# Nanobody mutations at the surface of HicA

The nanobody covered a patch of helices and adjoining loops on toxin HicA from Candidatus Nomurabacteria, where aliphatic side chains lay among polar groups. Nothing was measured: all structures and effects on binding were computed.

Target sequence: MPKVPNYKQLHSVLTSLGFKIIRQKGSHVQYFNGSICITIPKHSNREVSIGVFLEVLKKLNINKDQFWKI

Starting nanobody, numbered sequentially rather than by an antibody scheme: QVQLQESGGGLVQAGGSLRLSCAASAATYRFRNAGWYRQAPGKERAAAAAADYFGSTTAADSVKGRFTISRDNAKNTVYLQMNSLKPEDTAVYYCAATLFGNIGLRYWGQGTQVTVSS

A model of the two together, with the target as the first chain:
């Protein structure tokens, strides 16, 4: 079922794919996998905006169904 | 830096089998796509088989039904089971992979020789 993840779910997926945190500035955390950087806002207990989620999907070049299977 | 290491090549009689393995040394990054290319003497390197992270696979027509690709995402390893080998399968086999966010293949191994005698 498509839904918008919170920070913890985004973190879990990114780390499962081997991304590492390379910078954290204020509420923003930057992840790197040797090729691309992904920056997401860290706001516990809240879904990220749909815009942030869609940007992550675009950068990973995956769809939302694939995201939830990781 | 990610380096790919092939193993499992060698000499085998026609009709035999080999299993190739490819592991990423010191890498924690998971591959979006990983697979095998081969280059026979005097020929260009050509795709043999590939698998994506989510289980989709492809294979060249010349190897369909004989070669089976699989991967273990937890071990970041890809395998090529080669059955019913023919002399025409003789080639250097290269592992190749891309990271998430890449469109094409980015990393290559050094290759492993497969020789099929009649």
């Amino acid at each position: 079922m498509p839904k918008v993840p919170n920070y913890k779910q985004l973190h879990s997926v990114l780390t499962s794919l081997g991304f590492k945190i390379i910078r954290q500035k204020g509420s923003h955390v930057q992840y790197f996998n040797g090729s691309i950087c992904i920056t997401i806002p860290k706001h516990s207990n809240r879904e990220v905006s749909i815009g942030v989620f869609l940007e992550v999907l675009k950068k990973l070049n995956i769809n939302k169904d694939q995201f939830w299977k990781i | 830096q990610v380096q790919l290491q092939e193993s499992g090549g060698g000499l085998v009689q026609a009709g035999g089998s080999l299993r190739l393995s490819c592991a990423a040394s010191a890498a924690t990054y998971r591959f979006r796509n990983a697979g095998w290319y081969r280059q026979a003497p005097g020929k260009e390197r050509a795709a043999a088989a590939a698998a994506d992270y989510f289980g989709s696979t492809t294979a060249a027509d010349s190897v369909k039904g004989r070669f089976t690709i699989s991967r273990d995402n937890a071990k970041n390893t890809v395998y090529l089971q080669m059955n019913s080998l023919k002399p025409e399968d003789t080639a250097v086999y290269y592992c190749a992979a891309t990271l998430f966010g890449n469109i094409g293949l980015r990393y290559w191994g050094q290759g492993t020789q497969v020789t099929v005698s009649s």

## CDR1, CDR2 and the nearby CDR3 loop

The binder bearing tyrosine 29 to phenylalanine and tyrosine 53 to aspartate was predicted to engage HicA far less tightly than its parent, the starting design. Binder Tyr29 had rested against target Asn33 and Gly34, and binder Tyr53 against target Leu17. A carboxylate may have suited that leucine poorly, but the mutant could not be placed reliably.

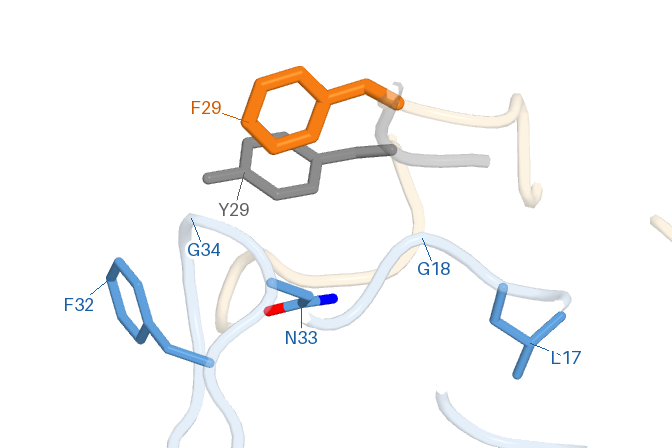
Tyrosine 29 to phenylalanine, overlaid on the parent's pose, with the old side chain gray, the new one orange and target residues including Asn33 and Gly34 blue. Throughout, dashed lines are the polar contacts of just the one model drawn; the text follows the consensus of the predictions, so the two can differ.

Tyrosine 29 to phenylalanine, tyrosine 53 to leucine and glycine 101 to valine seemed to diminish predicted affinity sharply. Binder Gly101, in CDR3, had only grazed target Ile36, Lys59 and Leu60. All the replacements were hydrophobic, yet no dependable complex emerged.

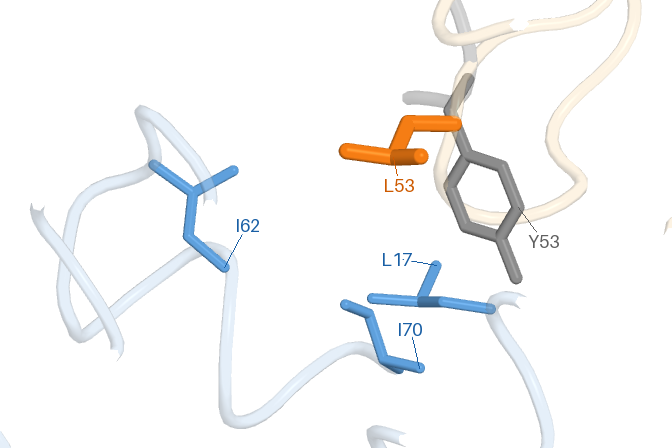
Tyrosine 53 to leucine near target Leu17, Ile62 and Ile70.

Modeling suggested that tyrosine 29 to arginine, tyrosine 53 to tryptophan and phenylalanine 54 to leucine greatly loosened binding. Binder Phe54 had covered target Ile62, Gln66 and Ile70. Reshaping both CDR2 aromatics may have spoiled their fit, though the new geometry was uncertain.

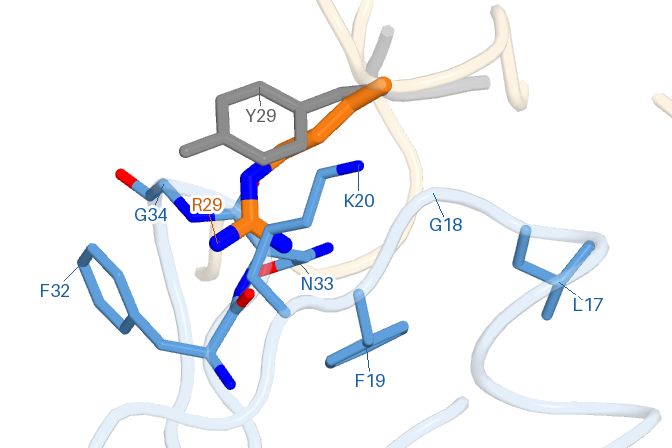
Tyrosine 29 to arginine, overlaid near target Asn33 and Gly34.

The mutant with arginine 30 to glycine, arginine 32 to tyrosine and tyrosine 53 to phenylalanine behaved in the model as a severely compromised binder, with no trustworthy orientation. Binder Arg30 had lain against target Leu17, their backbones hydrogen-bonded, while binder Arg32 bonded to the backbone of target Asn61. Glycine offered no side chain for packing and may have made CDR1 more flexible.

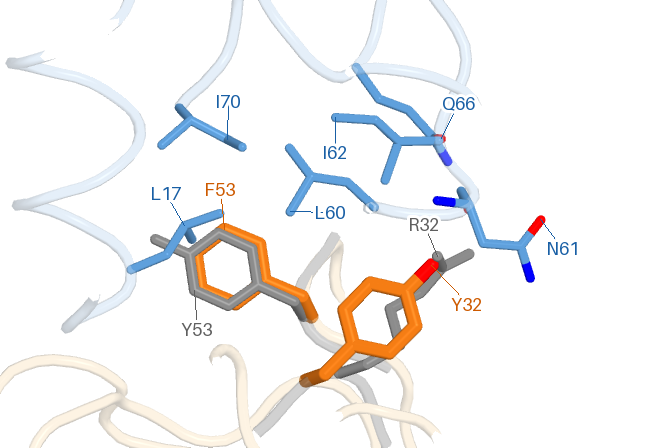
Tyrosine 53 to phenylalanine and arginine 32 to tyrosine, overlaid near target Leu17 and Asn61.

Under tyrosine 29 to aspartate and arginine 32 to tryptophan, predicted binding was much worse. A rigid indole may have been unable to approach target Asn61 as the flexible arginine had, but the placement was too doubtful to tell.

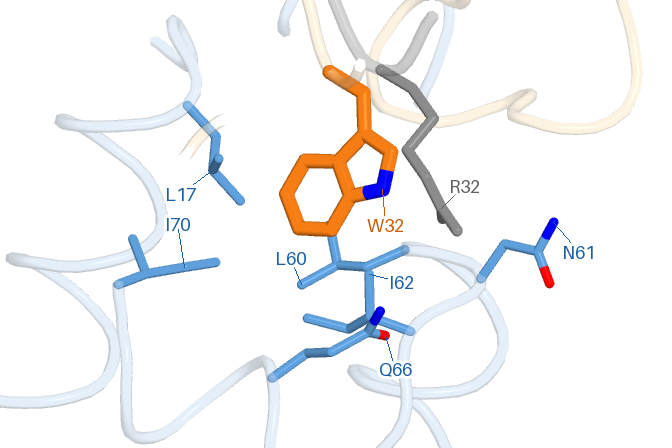
Arginine 32 to tryptophan near target Asn61 and Ile62.

The binder bearing tyrosine 29 to valine and tyrosine 53 to arginine was expected to hold the target far less tightly than the parent. It gave up the rings that had met target Asn33, Gly34 and Leu17, and found no clear position. Charge beside the leucine was one possible cause.

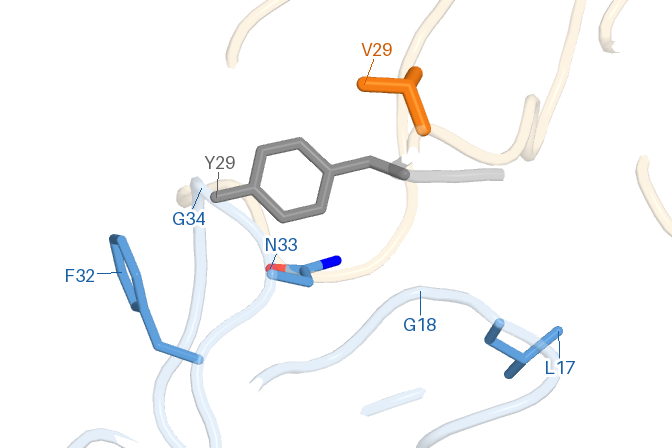
Tyrosine 29 to valine, overlaid near target Asn33 and Gly34.

Tyrosine 29 to threonine, tyrosine 53 to threonine and glycine 101 to alanine appeared to cut computed affinity heavily. The threonines offered less packing surface than the tyrosines, which may explain the unresolved complex. The starting design remained the parent.

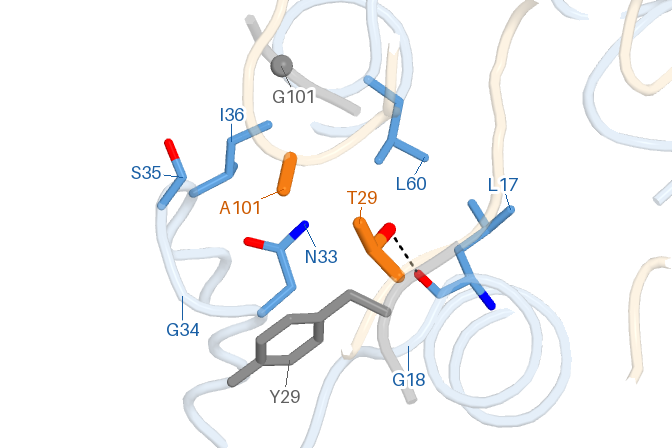
Tyrosine 29 to threonine and glycine 101 to alanine near target Asn33 and Ile36.

The modeled complex suggested that threonine 28 to glutamate, tyrosine 29 to valine and glycine 101 to serine tightened binding. Binder Glu28 settled against target Lys20, which threonine had only brushed, bringing opposite charges together. Binder Ser101 hydrogen-bonded to target Ser35 and packed against Ile36. Nearby, binder Asn102 gained packing and a backbone-to-backbone hydrogen bond with target Lys59, and binder Ile103 reached target Ile36.

Binder Val29 made little contact, so an aromatic ring there was evidently dispensable in this combination. No single mutation could be credited, and all three passed into the new parent.

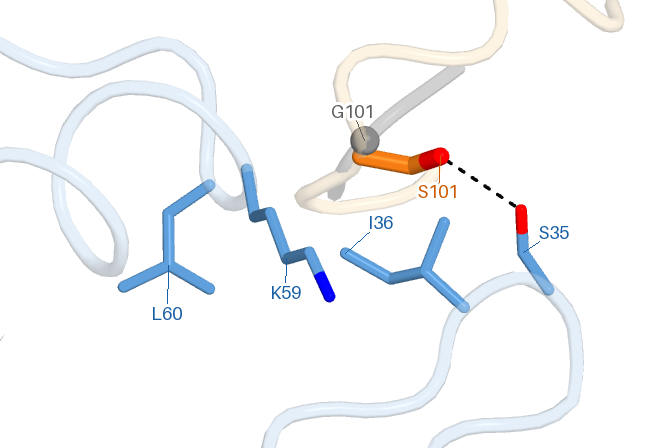
Glycine 101 to serine near target Ser35, Ile36, Lys59 and Leu60.

## The hydrophobic patch and its edges

The mutant with glutamate 28 to tyrosine and phenylalanine 54 to leucine was modeled as a much poorer binder than this parent. It lacked both the negative charge beside target Lys20 and the ring over target Ile62 and Ile70. Either loss could have mattered, and no reliable structure separated them.

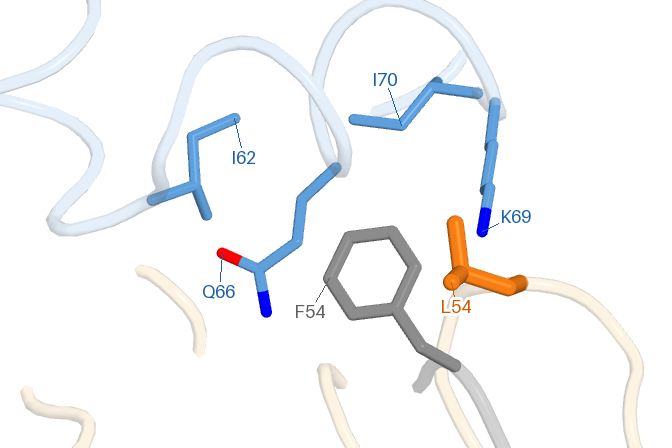
Phenylalanine 54 to leucine near target Ile62, Gln66 and Ile70.

With arginine 30 to proline and phenylalanine 100 to arginine, computed binding was far worse and the arrangement indeterminate. Binder Phe100 had contacted target Leu17 and Ile62, its backbone bonding to target Asn33. Arginine probably suited those nonpolar side chains badly, while proline may have distorted CDR1.

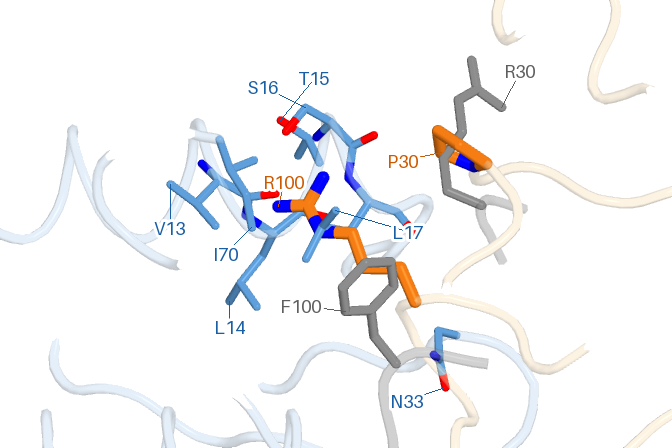
Phenylalanine 100 to arginine and arginine 30 to proline, overlaid near target Leu17 and Asn33.

The binder carrying leucine 99 to arginine and phenylalanine 100 to methionine was predicted to engage HicA much more weakly than the parent. Binder Leu99 had leaned on target Asn33. Methionine kept position 100 hydrophobic but lacked a flat ring, a possible reason, alongside the added charge, why no convincing complex appeared.

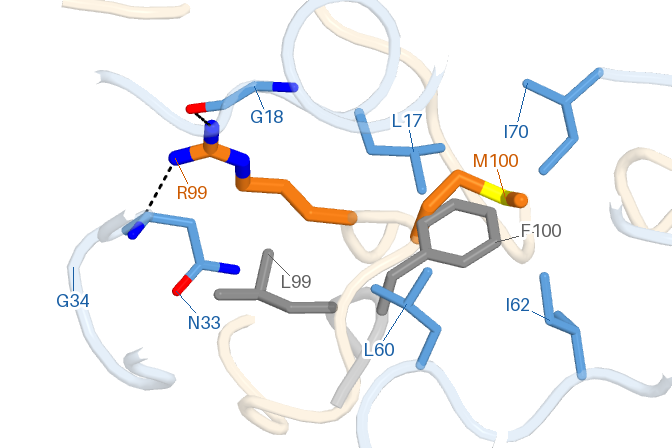
Phenylalanine 100 to methionine and leucine 99 to arginine near target Leu17, Asn33 and Ile62.

Phenylalanine 54 to histidine with serine 101 to glutamine seemed to lower modeled affinity steeply. Histidine was a more polar partner for target Ile62 and Ile70, and glutamine may have been too long to reproduce serine's bond to target Ser35. The new contacts could not be established.

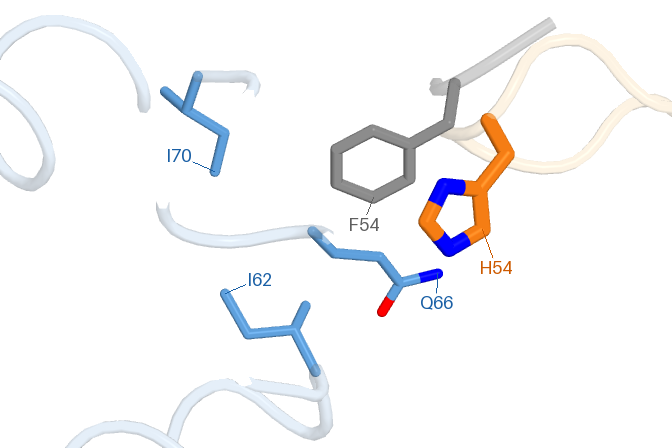
Phenylalanine 54 to histidine, overlaid near target Ile62, Gln66 and Ile70.

## CDR3 and CDR1 against the target's loops

The model indicated that arginine 32 to tyrosine and serine 101 to valine greatly loosened binding relative to the parent, leaving the orientation in doubt. Valine had no hydroxyl to offer target Ser35, and tyrosine may have fitted poorly beside target Asn61.

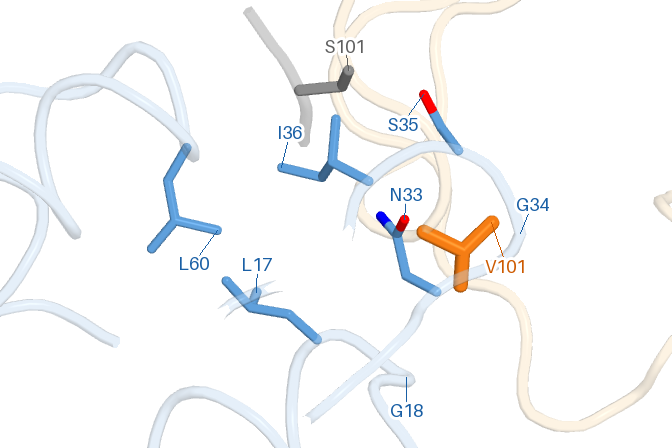
Serine 101 to valine, overlaid near target Ser35 and Ile36.

The mutant with leucine 99 to proline and serine 101 to aspartate behaved as an improved binder in the prediction. Binder Asp101 kept the hydrogen bond to target Ser35 and now packed against that residue as well as Ile36. Binder Pro99 scarcely reached target Asn33, but its restricted backbone may have helped shape CDR3.

Elsewhere, binder Phe100 gained contact with target Leu60, and binder Leu105 with target Ser35. Binder Arg32 traded its hydrogen bond to target Asn61 for packing, suggesting that the bond itself was not essential. Both mutations were carried forward.

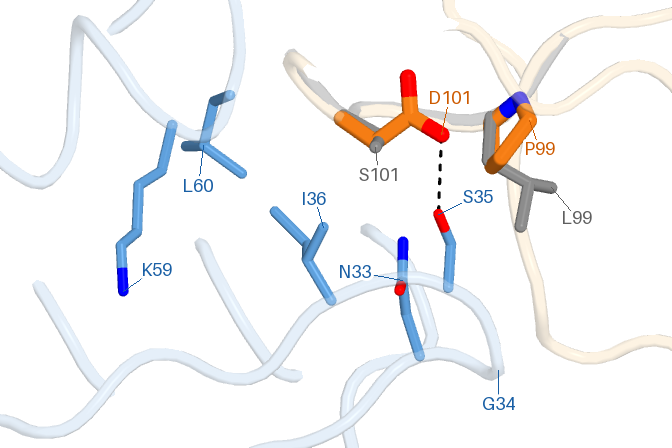
Serine 101 to aspartate and leucine 99 to proline near target Asn33, Ser35 and Ile36.

Under proline 99 to isoleucine, asparagine 102 to methionine and isoleucine 103 to arginine, predicted binding was far worse than the updated parent's. Binder Ile99 stayed peripheral, and Met102 preserved the backbone bond and packing with target Lys59. Binder Arg103, however, lost isoleucine's contact with target Ile36, while binder Phe100 and Leu105 no longer packed against target Leu60 and Ser35, respectively.

Binder Arg32 reverted to hydrogen bonding and Glu28 gained packing against target Lys20, but these changes apparently could not offset the looser CDR3.

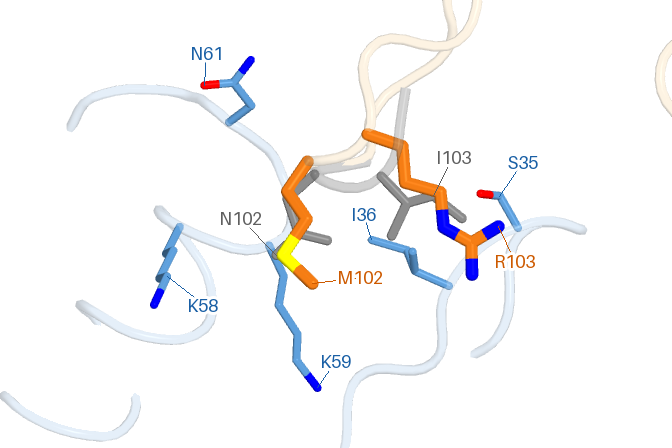
Asparagine 102 to methionine and isoleucine 103 to arginine near target Ile36 and Lys59.

The binder bearing arginine 32 to tyrosine, phenylalanine 100 to tyrosine and aspartate 101 to tyrosine was computed to engage HicA far less tightly than the parent. No firm placement emerged. A hydroxyl among target Leu17, Leu60 and Ile62 could have been costly to bury, and a ring at binder position 101 could have crowded target Ser35.

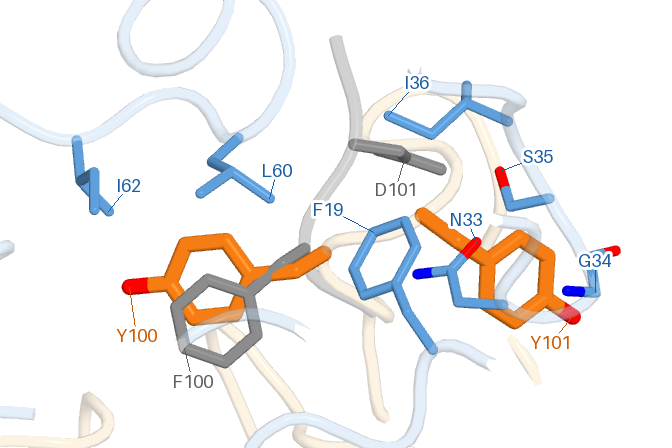
Phenylalanine 100 to tyrosine and aspartate 101 to tyrosine, overlaid near target Ser35, Leu60 and Ile62.

Valine 29 to histidine, arginine 30 to threonine and arginine 32 to threonine seemed to diminish predicted affinity severely. Binder Val29 had been marginal, whereas the arginines had lain against target Leu17 and Asn61. The shorter threonines perhaps lacked that reach, although the complex was too uncertain to show it. The parent was retained.

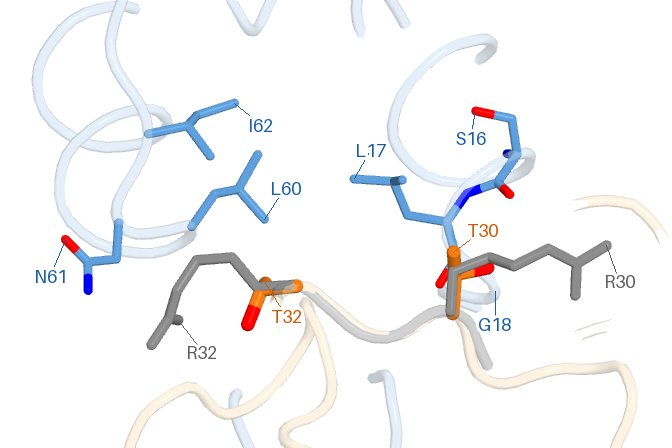
Arginine 30 to threonine and arginine 32 to threonine, overlaid near target Leu17 and Asn61.

## The whole interface

The best design combined threonine 28 to glutamate, tyrosine 29 to valine, leucine 99 to proline and glycine 101 to aspartate. It was predicted to bind far better than the starting nanobody, through a confidently modeled interface.

Final sequence: QVQLQESGGGLVQAGGSLRLSCAASAAEVRFRNAGWYRQAPGKERAAAAAADYFGSTTAADSVKGRFTISRDNAKNTVYLQMNSLKPEDTAVYYCAATPFDNIGLRYWGQGTQVTVSS

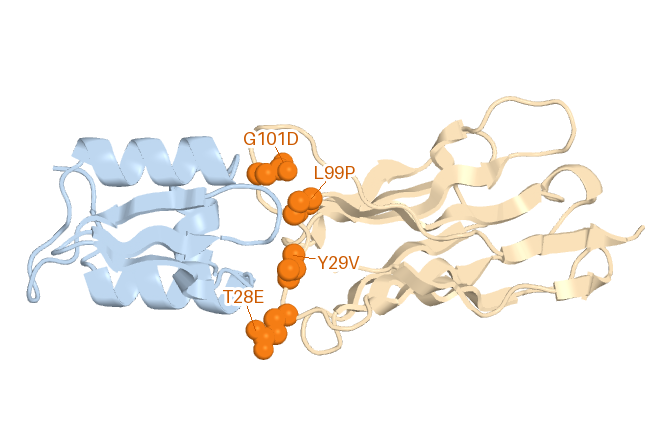
The final complex, with the target pale blue, the binder pale orange and side chains differing from the start as orange spheres.

The predictions favored aromatic cover for the hydrophobic patch: binder Tyr53 on target Leu17, binder Phe54 on target Ile62, Gln66 and Ile70, and binder Phe100 on target Leu17, Leu60 and Ile62. In CDR1, they favored an acidic Glu28, salt-bridged to target Lys20, and long arginines at binder positions 30 and 32 against target Leu17 and Asn61.

In CDR3, the preferred designs had a short hydrogen-bonding side chain, serine or aspartate, at position 101 facing target Ser35. The best also had proline at 99, the backbone of 102 bonded to target Lys59, and aliphatic Ile103 and Leu105 against target Ile36 and Ser35.

The predictions disfavored combinations that replaced the binder's aromatics at 53, 54 or 100 or its arginines at 30 or 32, put a nonpolar or long side chain at 101, or placed a charge at 103. Because every mutant carried several mutations, each of these positional preferences remained an inference.